# Nanobody design review: Weiservirinae head-to-tail connector protein

The target is the head-to-tail connector protein from Weiservirinae.

Target sequence: MTPTVGRVVHYRRPGRPDAPPQAAIITDVGPDTEDGSMPAVALAVLDSANACVRFLSDVPFTYVPTPGHWSWPPRV

Starting nanobody, numbered sequentially: ELQLVESGGGLVQAGGSLTVSCAASGDIFSIEAMGWSRQAPGKERELVAEINSYGAKYYADTVKGRFTISRDNAKNTLYLQMNSLKPEDTAMYYCAAYEIDDDGYVYAHWGQGTQVTVSG

All structures and binding outcomes here are computational predictions, and none has been measured.

## 1. Y107L

Y107, in the binder's CDR3, rests against target R75. With leucine there, computed binding is essentially unchanged, so the starting sequence remains the working design. L107 makes no lasting contact, while binder W110 now meets target V64. The ring's contact with R75 appears dispensable.

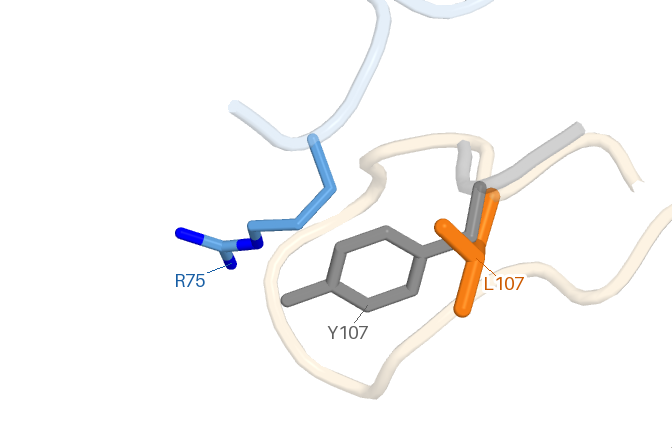
Y107L beside target R75, with the old side chain gray, the new one orange and target residues blue. In every panel, a dashed line is a polar contact in that particular model; the discussion ignores those that don't recur across predictions.

## 2. E50D, A56S, D101N, Y107F

In CDR2, E50 lies against target T62 and Y63 and hydrogen-bonds to the backbone of Y63 and V64, while A56 touches target D35 and S37. In CDR3, D101 forms a salt bridge with target R75, which Y107 also touches.

Computed binding goes down. S56 gains hydrogen bonds to target D35 and S37, and F107 retains its contact, but the shorter D50 loses the backbone bonds and neutral N101 loses the salt bridge. These losses probably outweigh the gains.

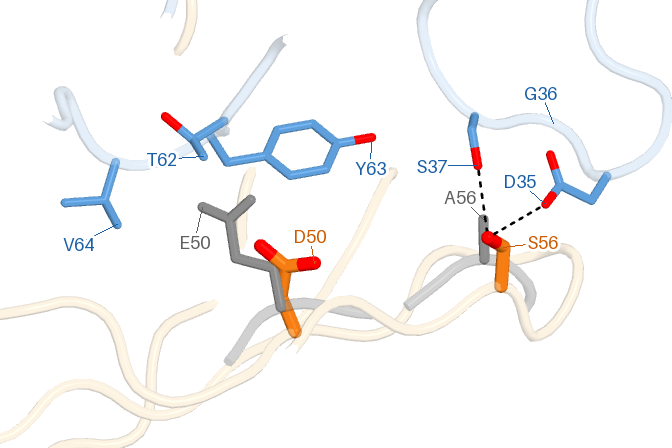
A56S and E50D with target D35–S37 and T62–V64.

## 3. A33I, E50Y, A56Y, Y105Q

A33 in CDR1 touches target Y63, E50 holds target T62–V64, A56 meets the target's D35–S37 loop, and Y105 in CDR3 lies along target P73–R75. The variant is predicted to bind far more weakly, and its position on the target is uncertain. Three enlarged side chains may crowd the interface, though no single edit can be blamed.

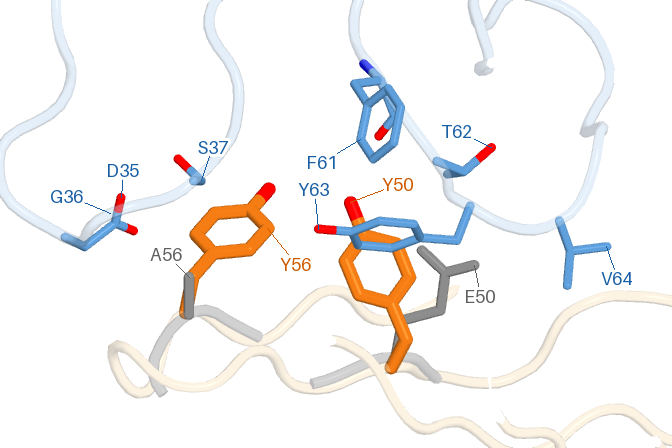
E50Y and A56Y overlaid on the working design's pose, near target D35–S37 and F61–V64.

## 4. Y98D

Y98 in CDR3 sets its ring against target Y63 and V64. Aspartate here is computed to be strongly unfavorable, and no reliable complex emerges. The likely cost is replacing a broad packing surface with a short, charged group that is hard to bury against nonpolar side chains.

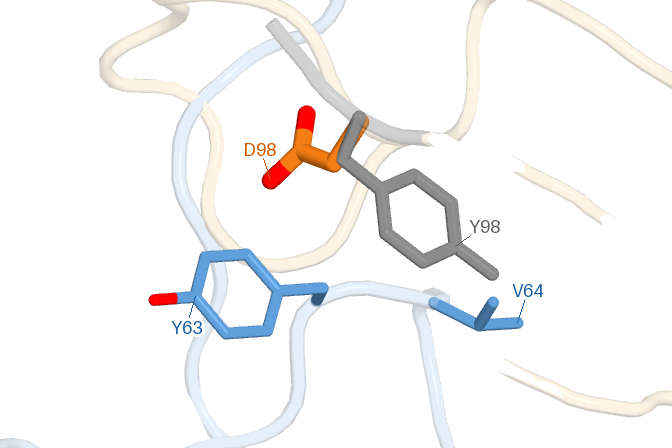
Y98D overlaid on the working design's pose, beside target Y63 and V64.

## 5. A56R

The small A56 side chain sits against target D35 and S37. With arginine, computed binding goes down. R56 forms a salt bridge with D35, which binder Y54 now also touches, but it gives up S37. An exposed charge pair may not repay the cost of restraining a long side chain.

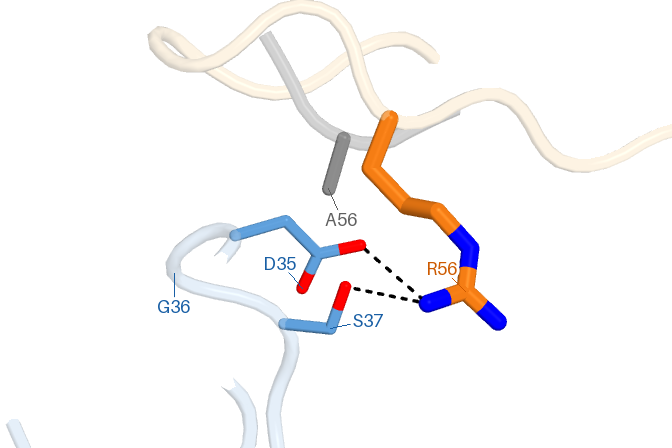
A56R beside target D35, G36 and S37.

## 6. D101Q

Binder D101 pairs its negative charge with target R75. Swapping it for glutamine leaves computed binding about level. Q101 touches and hydrogen-bonds to R75, suggesting that a neutral polar group can serve here. Elsewhere, binder N52 and Y54 pick up target D35, while binder E32 and A56 lose target Y63 and S37, respectively.

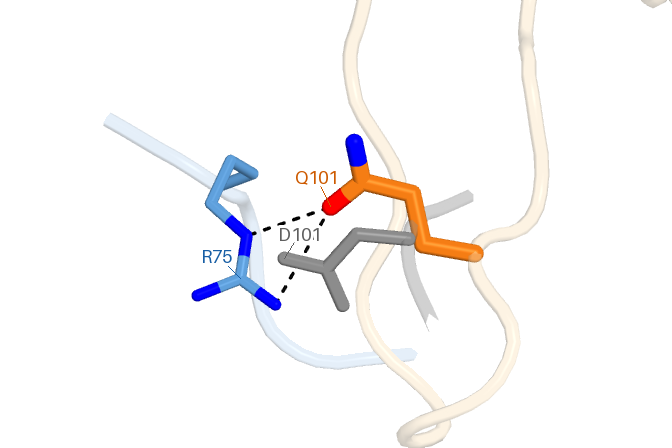
D101Q beside target R75.

## 7. V106Q

V106 in CDR3 leans on target W72 and forms backbone-to-backbone hydrogen bonds with target P73 and R75. The glutamine variant is predicted to bind far more tightly and becomes the working design.

Q106 keeps those backbone bonds and reaches target Y63, packing against it and hydrogen-bonding to its backbone. The gain plausibly comes from one residue tying together two separate stretches of the target. Binder E32 also gains a hydrogen bond to the backbone of target M1, while Y105 loses touch with target P74.

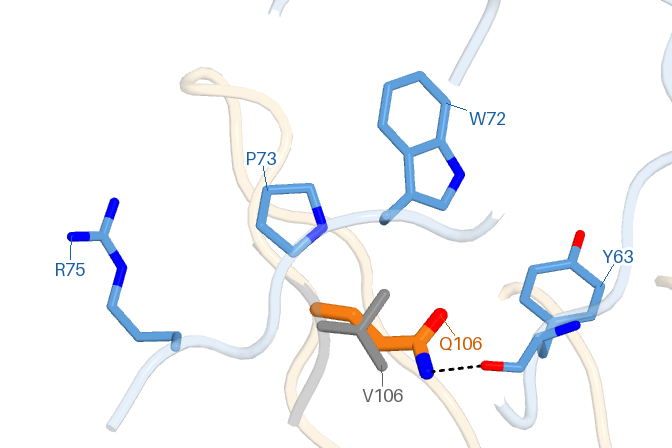
V106Q with target Y63, W72, P73 and R75.

## 8. E32Y, G104S, Q106Y, Y107K

E32 in CDR1 hydrogen-bonds to target M1 and Y63. In CDR3, G104 grazes target M1, R7, W72 and P73, Q106 links target Y63 to P73 and R75, and Y107 touches that same arginine. Computed binding goes down sharply, leaving no dependable placement. Losing the glutamine amide and adding bulk nearby could both contribute.

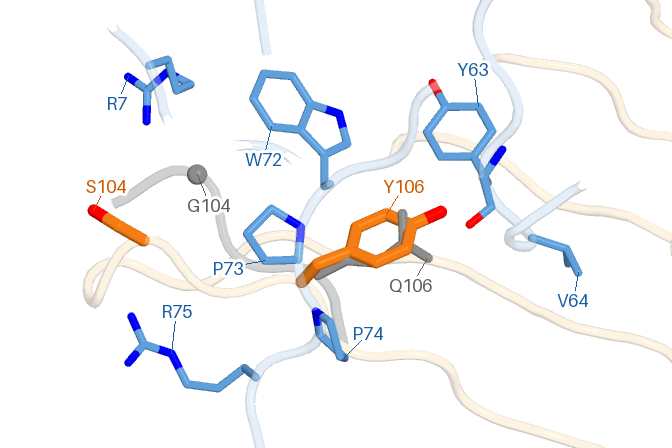
Q106Y and G104S overlaid on the working design's pose, near target R7, Y63, V64 and W72–R75.

## 9. E50F, N52H, I100V, Q106F

Binder E50 and Q106 both bond to the backbone of target Y63, and N52 in CDR2 to that of target G36. I100 in CDR3 now nestles among target M1, Y63 and W72. Together, the edits are computed to be highly unfavorable, and the binding geometry is unresolved. One likely factor is that neither phenylalanine can replace the lost side-chain hydrogen bonds.

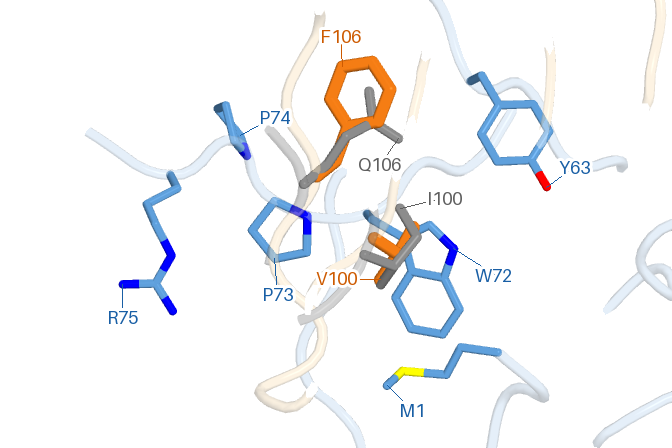
Q106F and I100V with target M1, Y63 and W72–R75.

## 10. E32D

Binder E32 bonds to the backbone of target M1 and both touches and bonds to target Y63. Shortening it by one carbon makes little difference to computed binding. D32 only brushes Y63, and binder A56 loses target S37. The glutamate's bonds seem to add little, perhaps because water competes for them. The working design keeps E32.

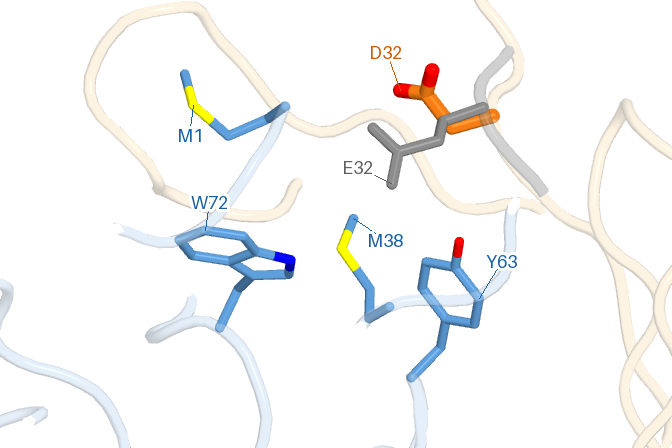
E32D with target M1, M38, Y63 and W72.

## 11. Y98F, I100V

Binder Y98 covers target Y63 and V64, and I100 contacts target M1, Y63 and W72. With both trimmed, computed binding goes up, and the pair joins the working design.

F98 keeps both partners without the hydroxyl, and V100 retains M1 and W72. Binder Q106 now touches target W72, and framework W110 reaches target V64. Slightly smaller nonpolar side chains may let the surfaces settle together, but neither edit is tested alone.

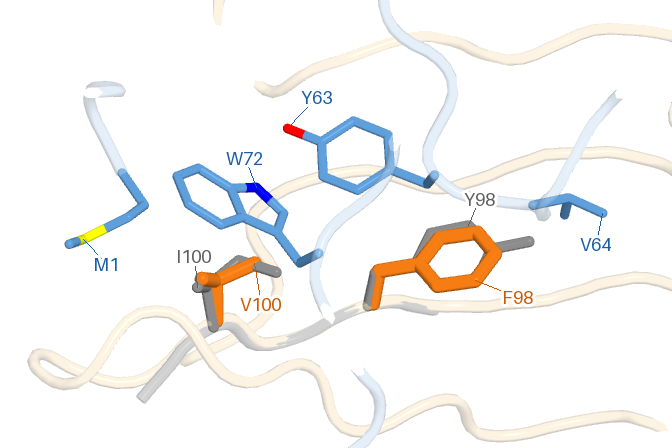
I100V and Y98F with target M1, Y63, V64 and W72.

## 12. E32Y, E50S, A56K, V100W

Binder E32 and E50 both engage target Y63, A56 adjoins target D35 and S37, and V100 fits against target M1 and W72. This variant is predicted to bind much more weakly, with no trustworthy arrangement of the chains. Serine is probably too short for the bonds E50 makes, and tryptophan may overfill the valine's space.

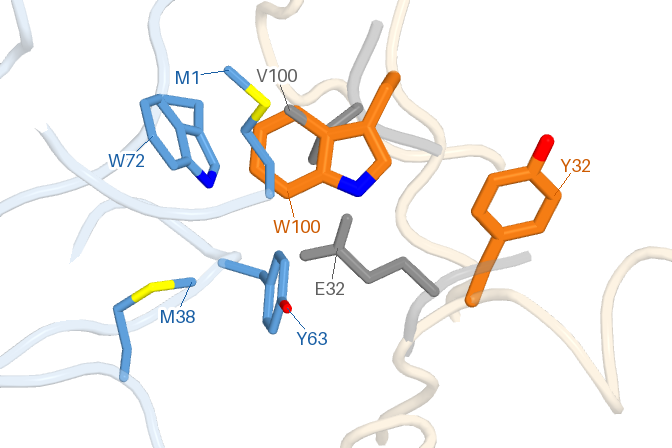
V100W and E32Y overlaid on the working design's pose, near target M1, M38, Y63 and W72.

## 13. N52Y, Y54I, F98Y, Y105T

N52 and Y54 in CDR2 meet target G36, F98 covers target Y63 and V64, and Y105 lies on target P73 and R75. Computed binding goes down steeply.

Y52 trades the G36 bond for one to the backbone of target M38, and touches S37, M38 and Y63. I54 and Y98 keep their predecessors' partners, but T105 retains only R75. Binder D101 and D103 both lose their salt bridges to R75, and binder Y58 loses target H69. A loosened CDR3 may outweigh the new CDR2 contacts.

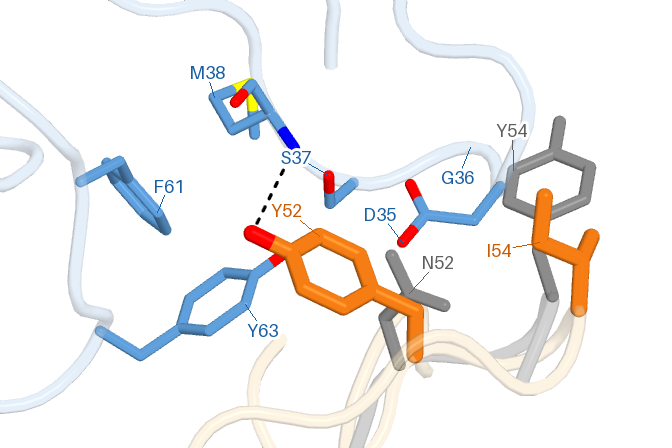
N52Y and Y54I with target D35–M38, F61 and Y63.

## 14. A56S, V100Y, Q106Y, Y107F

Binder A56 borders target D35 and S37, V100 and Q106 share target W72, Q106 also bonds to target Y63, and Y107 rests on target R75. The combination is computed to be very unfavorable, and its contacts cannot be assigned reliably. Two new rings near W72 may clash, and the glutamine's amide is again missing.

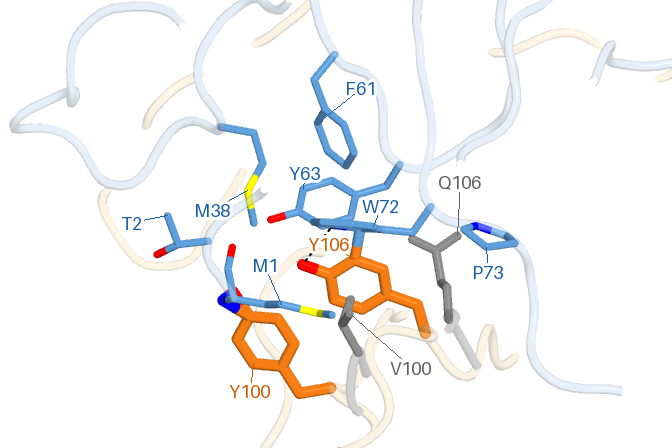
Q106Y and V100Y with target M1, Y63, W72 and neighboring residues.

## 15. E32D, Y54R, K57R, Y58H

Binder E32 bonds to target M1 and Y63. In CDR2, Y54 touches target G36, K57 has no stable partner, and Y58 lies against target T62 and H69. Computed binding holds roughly steady, and the edits are not carried forward.

D32 just skims Y63, R54 keeps G36, R57 stays unengaged and H58 keeps only T62. Binder A56 gains target G36. These positions appear tolerant, although opposing effects could cancel.

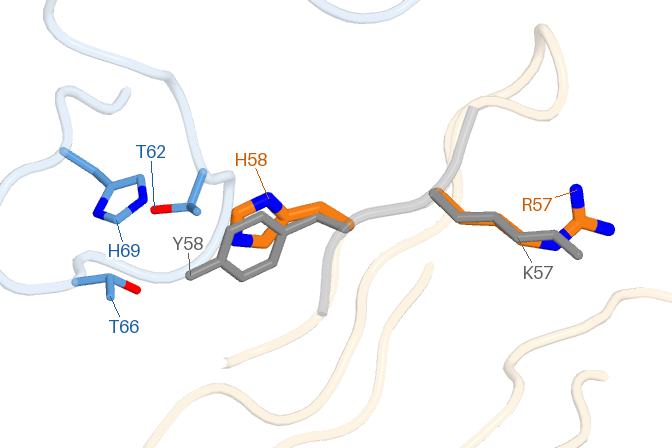
Y58H and K57R with target T62, T66 and H69.

## 16. I28T, S53N, Y54R, A108S

Binder Y54 touches target G36, whereas I28 in CDR1, S53 in CDR2 and A108 in CDR3 make no persistent target contact. The variant is predicted to bind more tightly and becomes the working design.

R54 still meets G36, and the other three remain unengaged. Binder A56 gains target G36, while Q106 loses target W72. These contacts do not explain the improvement.

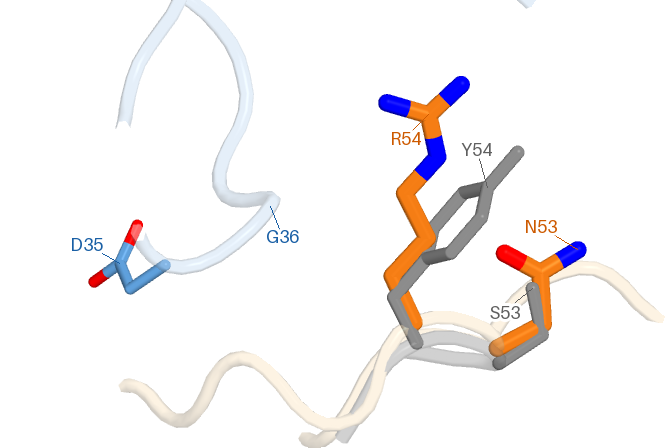
Y54R and S53N beside target D35 and G36.

## The resulting design

Variant 16 is the best overall. It carries I28T, S53N, Y54R, Y98F, I100V, V106Q and A108S, has a confidently modelled interface, and is predicted to bind far more tightly than the start.

Final sequence: ELQLVESGGGLVQAGGSLTVSCAASGDTFSIEAMGWSRQAPGKERELVAEINNRGAKYYADTVKGRFTISRDNAKNTLYLQMNSLKPEDTAMYYCAAFEVDDDGYQYSHWGQGTQVTVSG

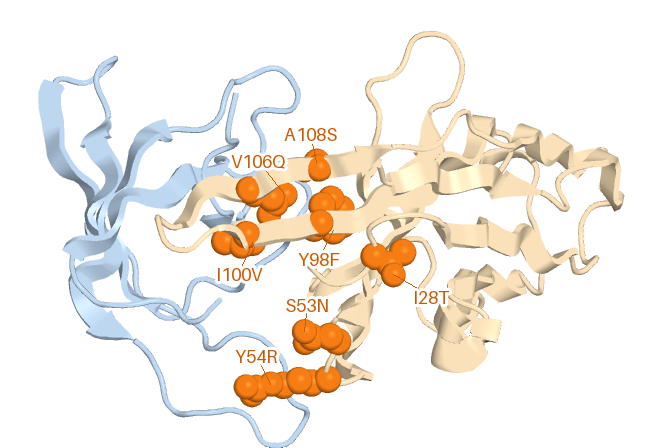
The final complex, with the target pale blue, the binder pale orange and side chains that differ from the start as orange spheres.

## What this target wants from a binder

The predictions favor a binder that grips target T62–V64 and W72–R75 together. The clearest preference is for glutamine at binder position 106, whose amide reaches the backbone of target Y63 while its main chain pairs with P73 and R75. Nearby, they favor an aromatic ring at 98 and a compact hydrophobic residue at 100, best seen as F98 with V100.

Binder E50 seems worth keeping for its reach to the target backbone, as do N52 for bonding to target G36 and Y105 for covering target P73 and R75, although each changes only alongside other edits. Binder D101 and D103 complement target R75, with glutamine tolerated at 101. Alanine is preferred to arginine at 56, while positions 32, 54 and 107 allow some variation.

The predictions argue against aspartate at 98 and against combinations that put aromatic bulk at 50, 100 or 106. An added salt bridge or hydrogen bond does not by itself ensure better computed binding.